# Mutating a nanobody against an archaeal DUF86 protein

How do you grip a surface that is both greasy and charged? On this archaeal DUF86 domain-containing protein, a largely helical site mixes leucines, valines and aromatic rings with glutamates, aspartates and lysines. A binder has to cover the nonpolar patches without stranding the charges beside them.

Every structure and outcome here is a model's prediction, not an experimental measurement.

The target: MKADRERLAKIIGDIEKYFADLEVLDLRRQDLSEKRNFYAASMLLFSLLNRMIDLGEELVFMKKLSIPDSYKMIFTLLARGKIISQSQATKLIDLVHARNLLAHEYQDFGEEEVWEILQQVVVIKEFVDSAKNIIKSHKE

The starting nanobody: EVQLQASGGGLVQAGGSLRLSCAASRSFLLVYLEGWYRQAPGKQRELVASISQDGTTNYPDSVKGRFAISRDNAENTVYLQMNSLKPEDTAVYYCNTILLSNREFWGQGTQVTVSS

Structure prediction before any mutation:
Amino acid sequence: MKADRERLAKIIGDIEKYFADLEVLDLRRQDLSEKRNFYAASMLLFSLLNRMIDLGEELVFMKKLSIPDSYKMIFTLLARGKIISQSQATKLIDLVHARNLLAHEYQDFGEEEVWEILQQVVVIKEFVDSAKNIIKSHKE
Amino acid sequence: EVQLQASGGGLVQAGGSLRLSCAASRSFLLVYLEGWYRQAPGKQRELVASISQDGTTNYPDSVKGRFAISRDNAENTVYLQMNSLKPEDTAVYYCNTILLSNREFWGQGTQVTVSS
């Protein structure tokens, strides 16, 4: 119980740190044409999305939900368990797809895709807030 | 470092109007929420208007219909239009920005005094 809360707090702290690192880059859309900005943003987004998935996995375990067979199923299970809304789950699943695209590093993934992911990440903040409230109410 | 500068306060008669401005030192990519708060002497600070990244606004019942928040992204400025002012609106008004990192920035307060 105490170790579970410590793991959740660490994951949440990492998510907030990755957001802060993205804020430090101070990016506008045109700044992504510079390779150092593109790769820094891409790596930060990939790290952020992986910790989003880690947070979901930890919540599934803590709430004793079914064992997910995919990253997508994590957020489906959380919505069925009423831990997040169905609308939040849909958006988080879209970000799982974005994480898979970032993992491939090939020519068909570029500046516009990175910029689109940056416009979608507000749902991760909402998810973190939901997780914080669950941690408070779980107390053990 | 981000700085918020609130301005536009002053003395106004009941029934009057004021427009507050909150200028940011730079634009923000990852804004979650921007807002205006007020605090009268001896009272807790309270939200009076908020605007989210998608433009959704929220107001408590005490000011709904009288106050309006708006944002000018080109000028990095958030406004609070206050109409039909009442003596109970007298307070120090503060602007606030919350980022996706949960980092929070506050402007200096600006005094609004509404005389009867």

Residues are numbered sequentially along each chain, not by an antibody scheme. Mutations are always in the binder, and each candidate is compared with the working design, the best so far, beginning with this one.

## Y32L/S101T

Y32L/S101T brings a large loss in predicted affinity. In the working design, Y32 in CDR1 lies against the target's V122 and K125. S101 in CDR3 nestles by the target's F19 and A20 and hydrogen-bonds to its E23 through both backbone and side chain. The candidate has no reliable pose, so the lost ring and the added methyl are both suspects.

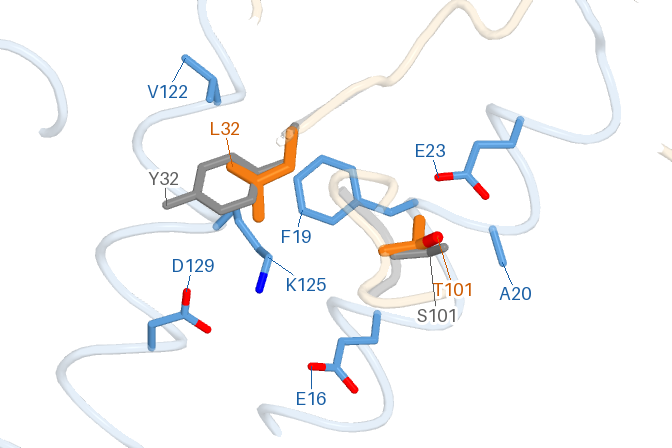
Y32L/S101T laid onto the earlier pose near target F19, E23, V122 and K125, with old side chains gray, new ones orange and target residues blue. Only one of the repeated predictions is pictured each time, with dashes for its possible hydrogen bonds; the text follows the consensus of the predictions, so the two can differ.

## L30F/L99H

Next is L30F/L99H, and predicted affinity worsens sharply. L30 in CDR1 ordinarily rests on the target's L22 and E23, and L99 in CDR3 also leans on that glutamate. With rings replacing both leucines, the model cannot place the binder with confidence.

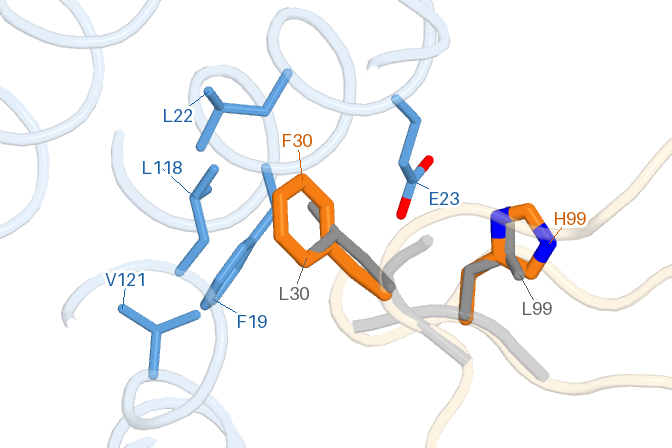
L30F/L99H laid onto the earlier pose, near target L22, E23 and L118.

## L30F

With L30F alone, the modelled association seems to deteriorate. The phenylalanine keeps the target's L22, leaves E23 and reaches L118 and V121, while the binder's L100 loses V121. The ring may be displacing a useful neighbor. This milder setback suggests that L99H added to the previous one.

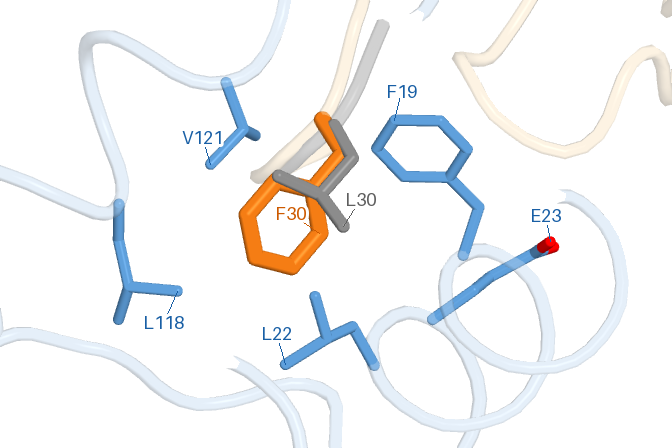
L30F among target L22, E23, L118 and V121.

## Y32S/L99Y

The Y32S/L99Y candidate's predicted engagement likely fades a great deal. Serine offers little to cover the target's V122 and K125, and tyrosine puts a bulky ring where leucine met the target's E23. No dependable pose emerges to show which matters more.

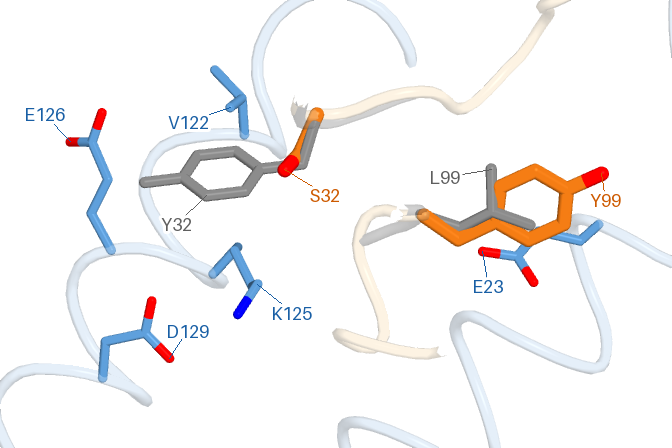
Y32S/L99Y laid onto the earlier pose, near target E23, V122 and K125.

## L99M/L100P

L99M/L100P gives a steep drop in computed affinity. Beside L99, the binder's L100 normally fills a patch formed by the target's F19, V121, V122 and K125. Proline has less reach, lacks a backbone NH and could bend CDR3. The pose is uncertain, though, and methionine may contribute too.

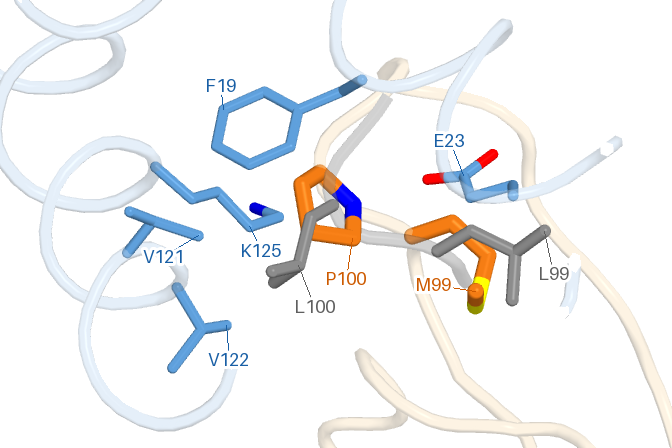
L99M/L100P near target F19, E23, V121, V122 and K125.

## Q53I/S101A

For Q53I/S101A, predicted affinity is far worse. Q53 in CDR2 only grazes the target's V122, whereas S101 has a hydroxyl bonded to the target's E23. Alanine cannot make that side-chain bond, a plausible cause, but the candidate lacks a trustworthy pose and isoleucine cannot be cleared.

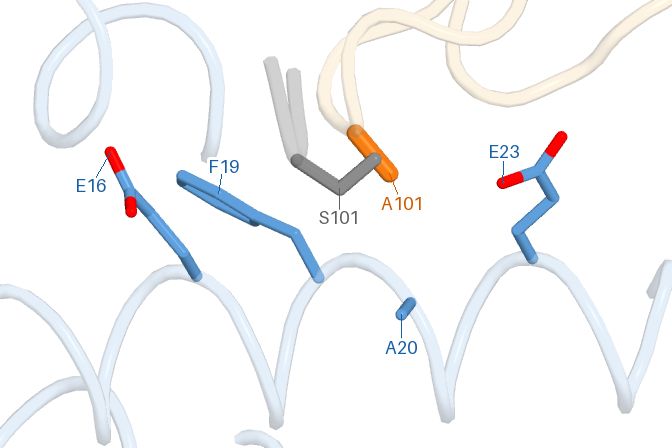
S101A near target E16, F19, A20 and E23.

## Y32V/L100I

With Y32V/L100I, the computed association appears to weaken. V32 keeps the target's V122 but no longer reaches K125, and I100 retains leucine's partners except the target's V121. Elsewhere, the binder's S101 slips off target F19 and A20, and its N102 loses a hydrogen bond to target K125.

New contacts, from binder R26 to target R28 and binder L30 to target F19, evidently do not compensate. Shape seems to matter here as well as greasiness.

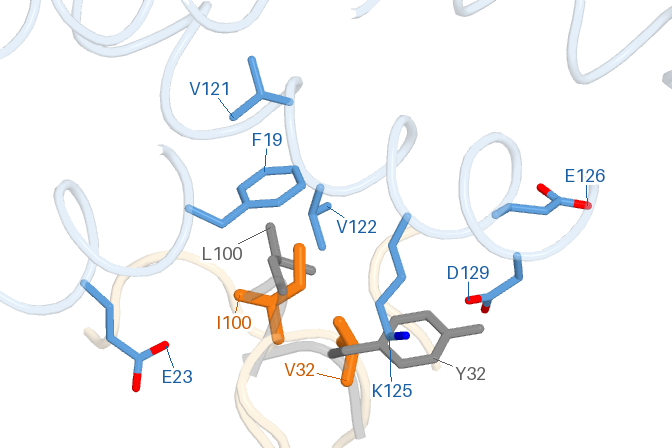
Y32V/L100I near target F19, V121, V122 and K125.

## L30M/Y32W

Engagement of the L30M/Y32W candidate likely fades in the model. Neither new side chain holds a steady contact, giving up the target's L22 and E23 on one side and V122 and K125 on the other. Binder L29 also loses target W115, and binder L100 loses target V121. CDR1 may seat poorly with these longer or larger groups.

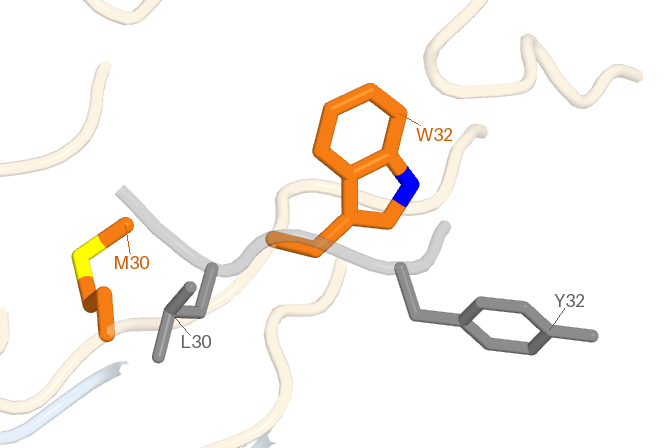
L30M/Y32W with the old binder laid onto the new pose, and no target residue close enough to draw.

## S101Y

S101Y produces a large predicted loss in affinity, and no convincing pose. This time the serine is changed alone. Tyrosine keeps a hydroxyl but carries it on a long ring, probably too big for the space by the target's F19, A20 and E23. Together with the threonine and alanine candidates, this suggests a need for both small size and a well-placed hydrogen bond.

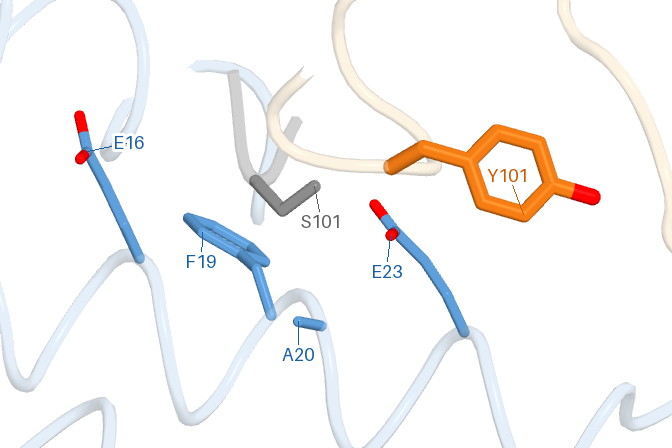
S101Y laid onto the earlier pose, near target E16, F19, A20 and E23.

## E34M

Now comes E34M, and predicted affinity improves greatly. Neither residue at this CDR1 position touches the target steadily, so direct contacts do not explain the result. Removing a negative charge might ease the approach to an acid-rich site, or methionine might support the binding loops better. E34M joins the working design.

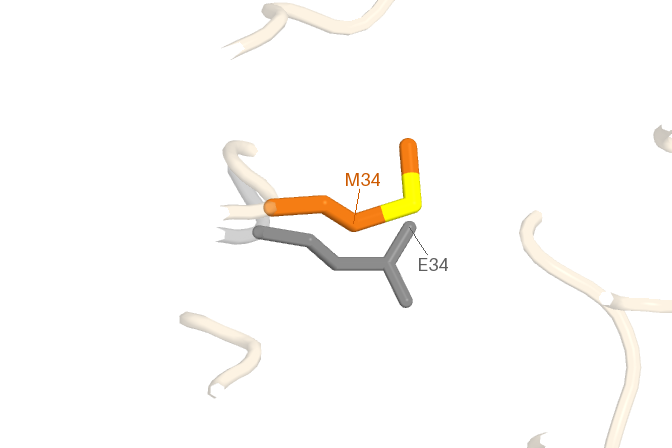
E34M, with no target residue close enough to draw.

## S27H/R103F

With S27H/R103F, the predicted association seems to deteriorate badly. The binder's S27 in CDR1 only brushes the target's L27, but R103 in CDR3 forms a salt bridge with the target's E23. Phenylalanine cannot pair with that charge. This is the likelier culprit, although two mutations and an unreliable pose leave the question open.

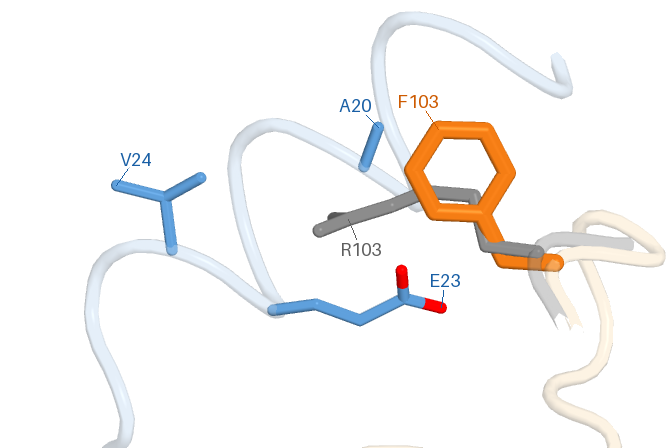
R103F laid onto the earlier pose, near target A20, E23 and V24.

## R26H/N102S

The R26H/N102S candidate's modelled engagement likely intensifies. R26 in CDR1 had a salt bridge to the target's D26 and a hydrogen bond to the backbone of target E23. Histidine gives up both and just skims D26, while the binder's S27 gains a backbone hydrogen bond to that aspartate.

In CDR3, S102 preserves asparagine's hydrogen bonds to the target's E16 and K125 with a shorter side chain. The salt bridge is apparently dispensable, though neither mutation can claim the gain alone. Both carry forward.

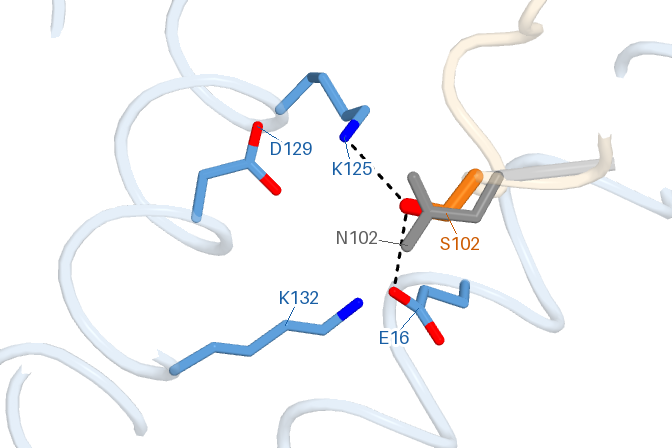
N102S near target E16, K125, D129 and K132.

## L29M/L30P

L29M/L30P shows a heavy loss in computed affinity. L29 in CDR1 had been sitting on the target's W115, L118 and Q119, whereas methionine makes only glancing contact with target L27 and Q119. P30 keeps the target's E23 but lets go of L22, and binder L100 again loses target V121. Uncovering so much nonpolar surface probably accounts for the drop.

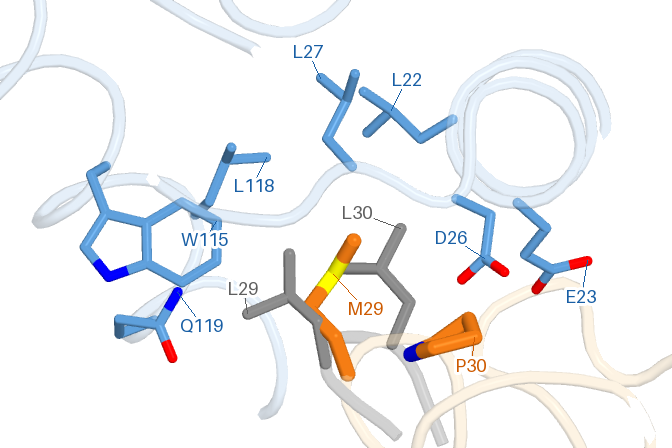
L29M/L30P near target L22, E23, W115 and L118.

## H26N/Q53N

For H26N/Q53N, predicted affinity improves. N26 settles against the target's D26, which histidine hardly reached. Position 53, by now resting on the target's V122, keeps that contact with the shorter amide. A compact polar group may suit the aspartate's surroundings, but this pair alone cannot assign credit. Both mutations enter the working design.

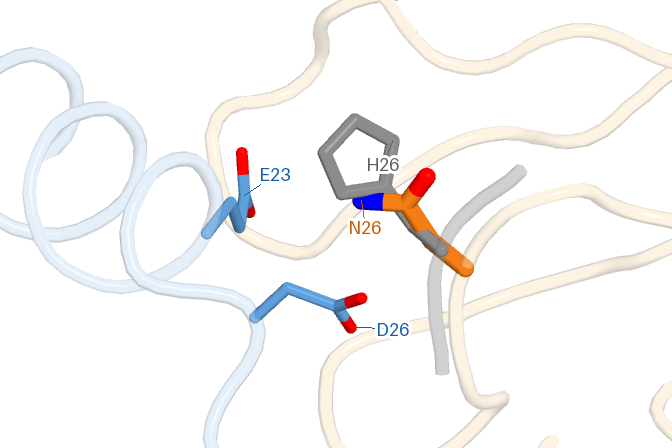
H26N near target E23 and D26.

## N26H/L29R

With N26H/L29R, the modelled association seems to weaken drastically. H26 has no stable contact with the target's D26. R29 abandons the target's W115 and L118 for its nearby loop, forming a salt bridge with D26, hydrogen-bonding to the backbone of D26 and L27, and touching L27 and R28.

Binder Y32 picks up target E126, but the binder's S27, L100 and R103 lose their links to target D26, V121 and E23, respectively. The new polar contacts look like a poor trade for the hydrophobic ones.

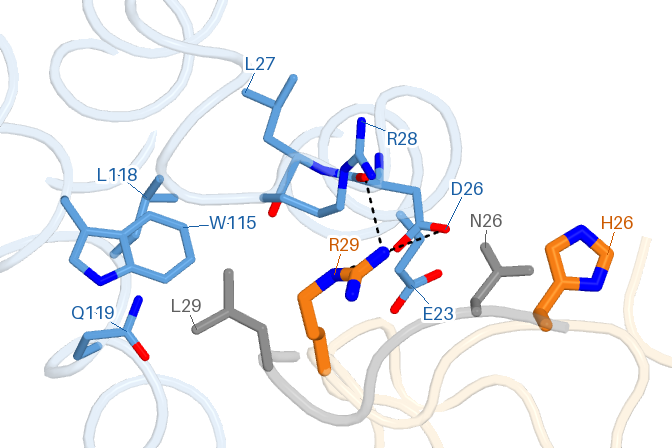
N26H/L29R near target D26, L27, R28, W115 and L118.

## L30R/N53L

The L30R/N53L candidate's predicted engagement likely falls off steeply. R30 leaves the target's L22 and E23 to hydrogen-bond with Q119, while L53 stays on the target's V122. Once more, binder Y32 gains target E126 and binder L100 loses target V121. The contacts point toward arginine, a poor match for a greasy spot, without isolating it.

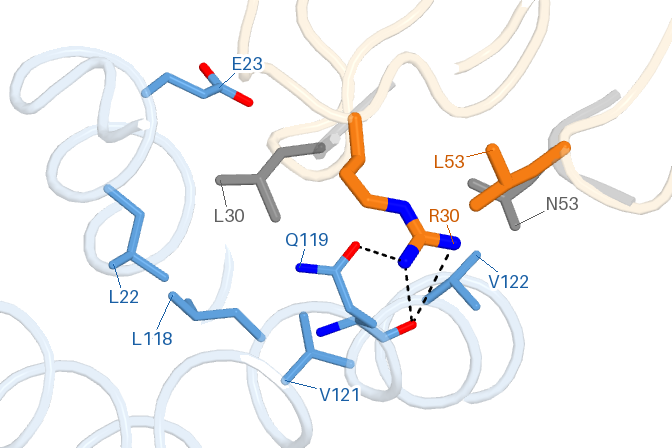
L30R/N53L near target L22, E23, Q119 and V122.

## L99I/L100M

L99I/L100M registers a large loss in predicted affinity. In the working design, L99 leans on the target's E23, and L100 adds a backbone hydrogen bond to it while filling its own nonpolar patch. Both replacements are conservative, yet the model finds no secure pose. This stretch of CDR3 may depend on leucine's particular branching.

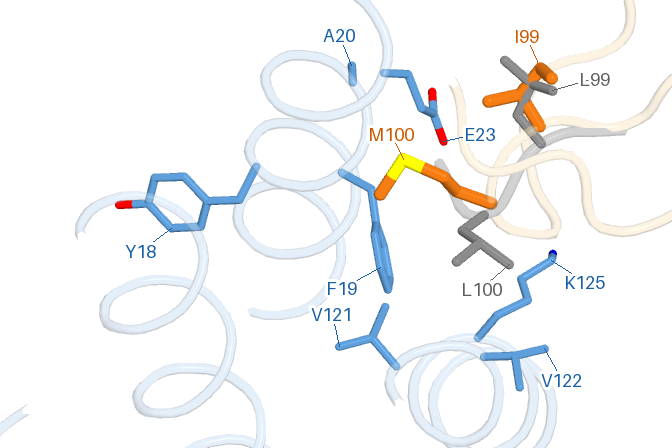
L99I/L100M laid onto the earlier pose, near target F19, E23, V121 and V122.

## N53Q

With N53Q, predicted affinity is roughly maintained. Either amide rests on the target's V122, so the extra methylene seems to matter little. This reversion also suggests that H26N supplied most of the earlier gain from H26N/Q53N. The working design keeps N53.

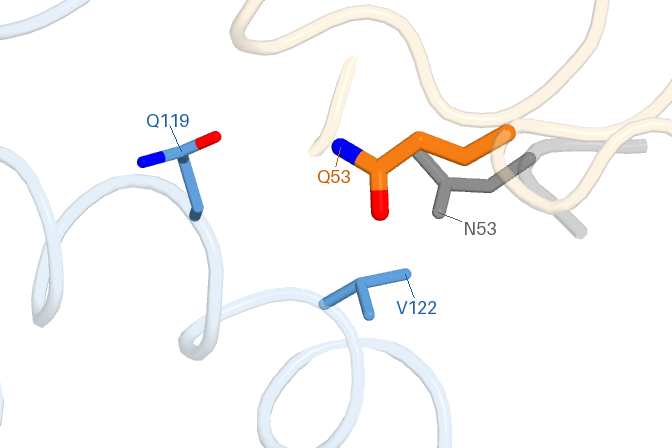
N53Q near target Q119 and V122.

## The final design

The best design overall carries R26N/E34M/Q53N/N102S. It has a confidently modelled interface and is predicted to bind far better than the start.

Its sequence: EVQLQASGGGLVQAGGSLRLSCAASNSFLLVYLMGWYRQAPGKQRELVASISNDGTTNYPDSVKGRFAISRDNAENTVYLQMNSLKPEDTAVYYCNTILLSSREFWGQGTQVTVSS

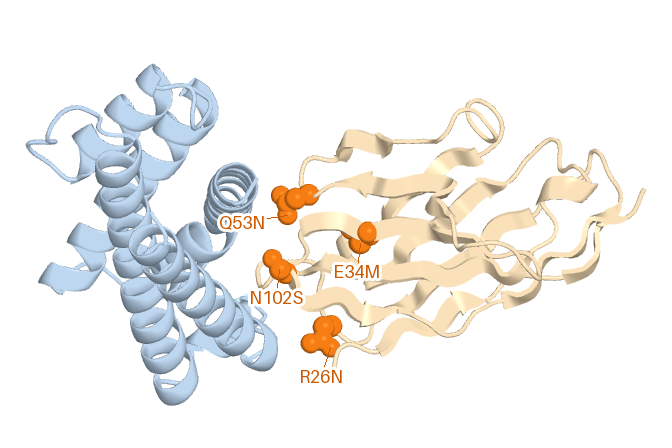
The final complex, with the target pale blue, the binder pale orange and side chains that differ from the start as orange spheres.

## What this target wants

The predictions favor keeping the binder's nonpolar contacts intact: L29 on target W115 and L118, L30 on target L22 and E23, Y32 on target V122 and K125, and L100 on target F19, V121, V122 and K125. Every candidate that loses the contact between binder L100 and target V121 fares worse.

They also favor surrounding the target's E23 with the binder's L99, a small hydrogen-bonding S101 and a positive R103. Nearby, binder S102 bonds to target E16, K125 and K132. Compact N26 and the backbone of S27 suit the target's D26, and binder position 53 accepts either amide. At position 34, methionine is strongly preferred over glutamate despite making no steady contact.

Avoid bulk at binder positions 30 and 101, and be wary of proline, arginine or even similar hydrophobic residues in place of the interface leucines. Most of these warnings come from paired mutations, so they are firmest for L30F and S101Y, each tested alone.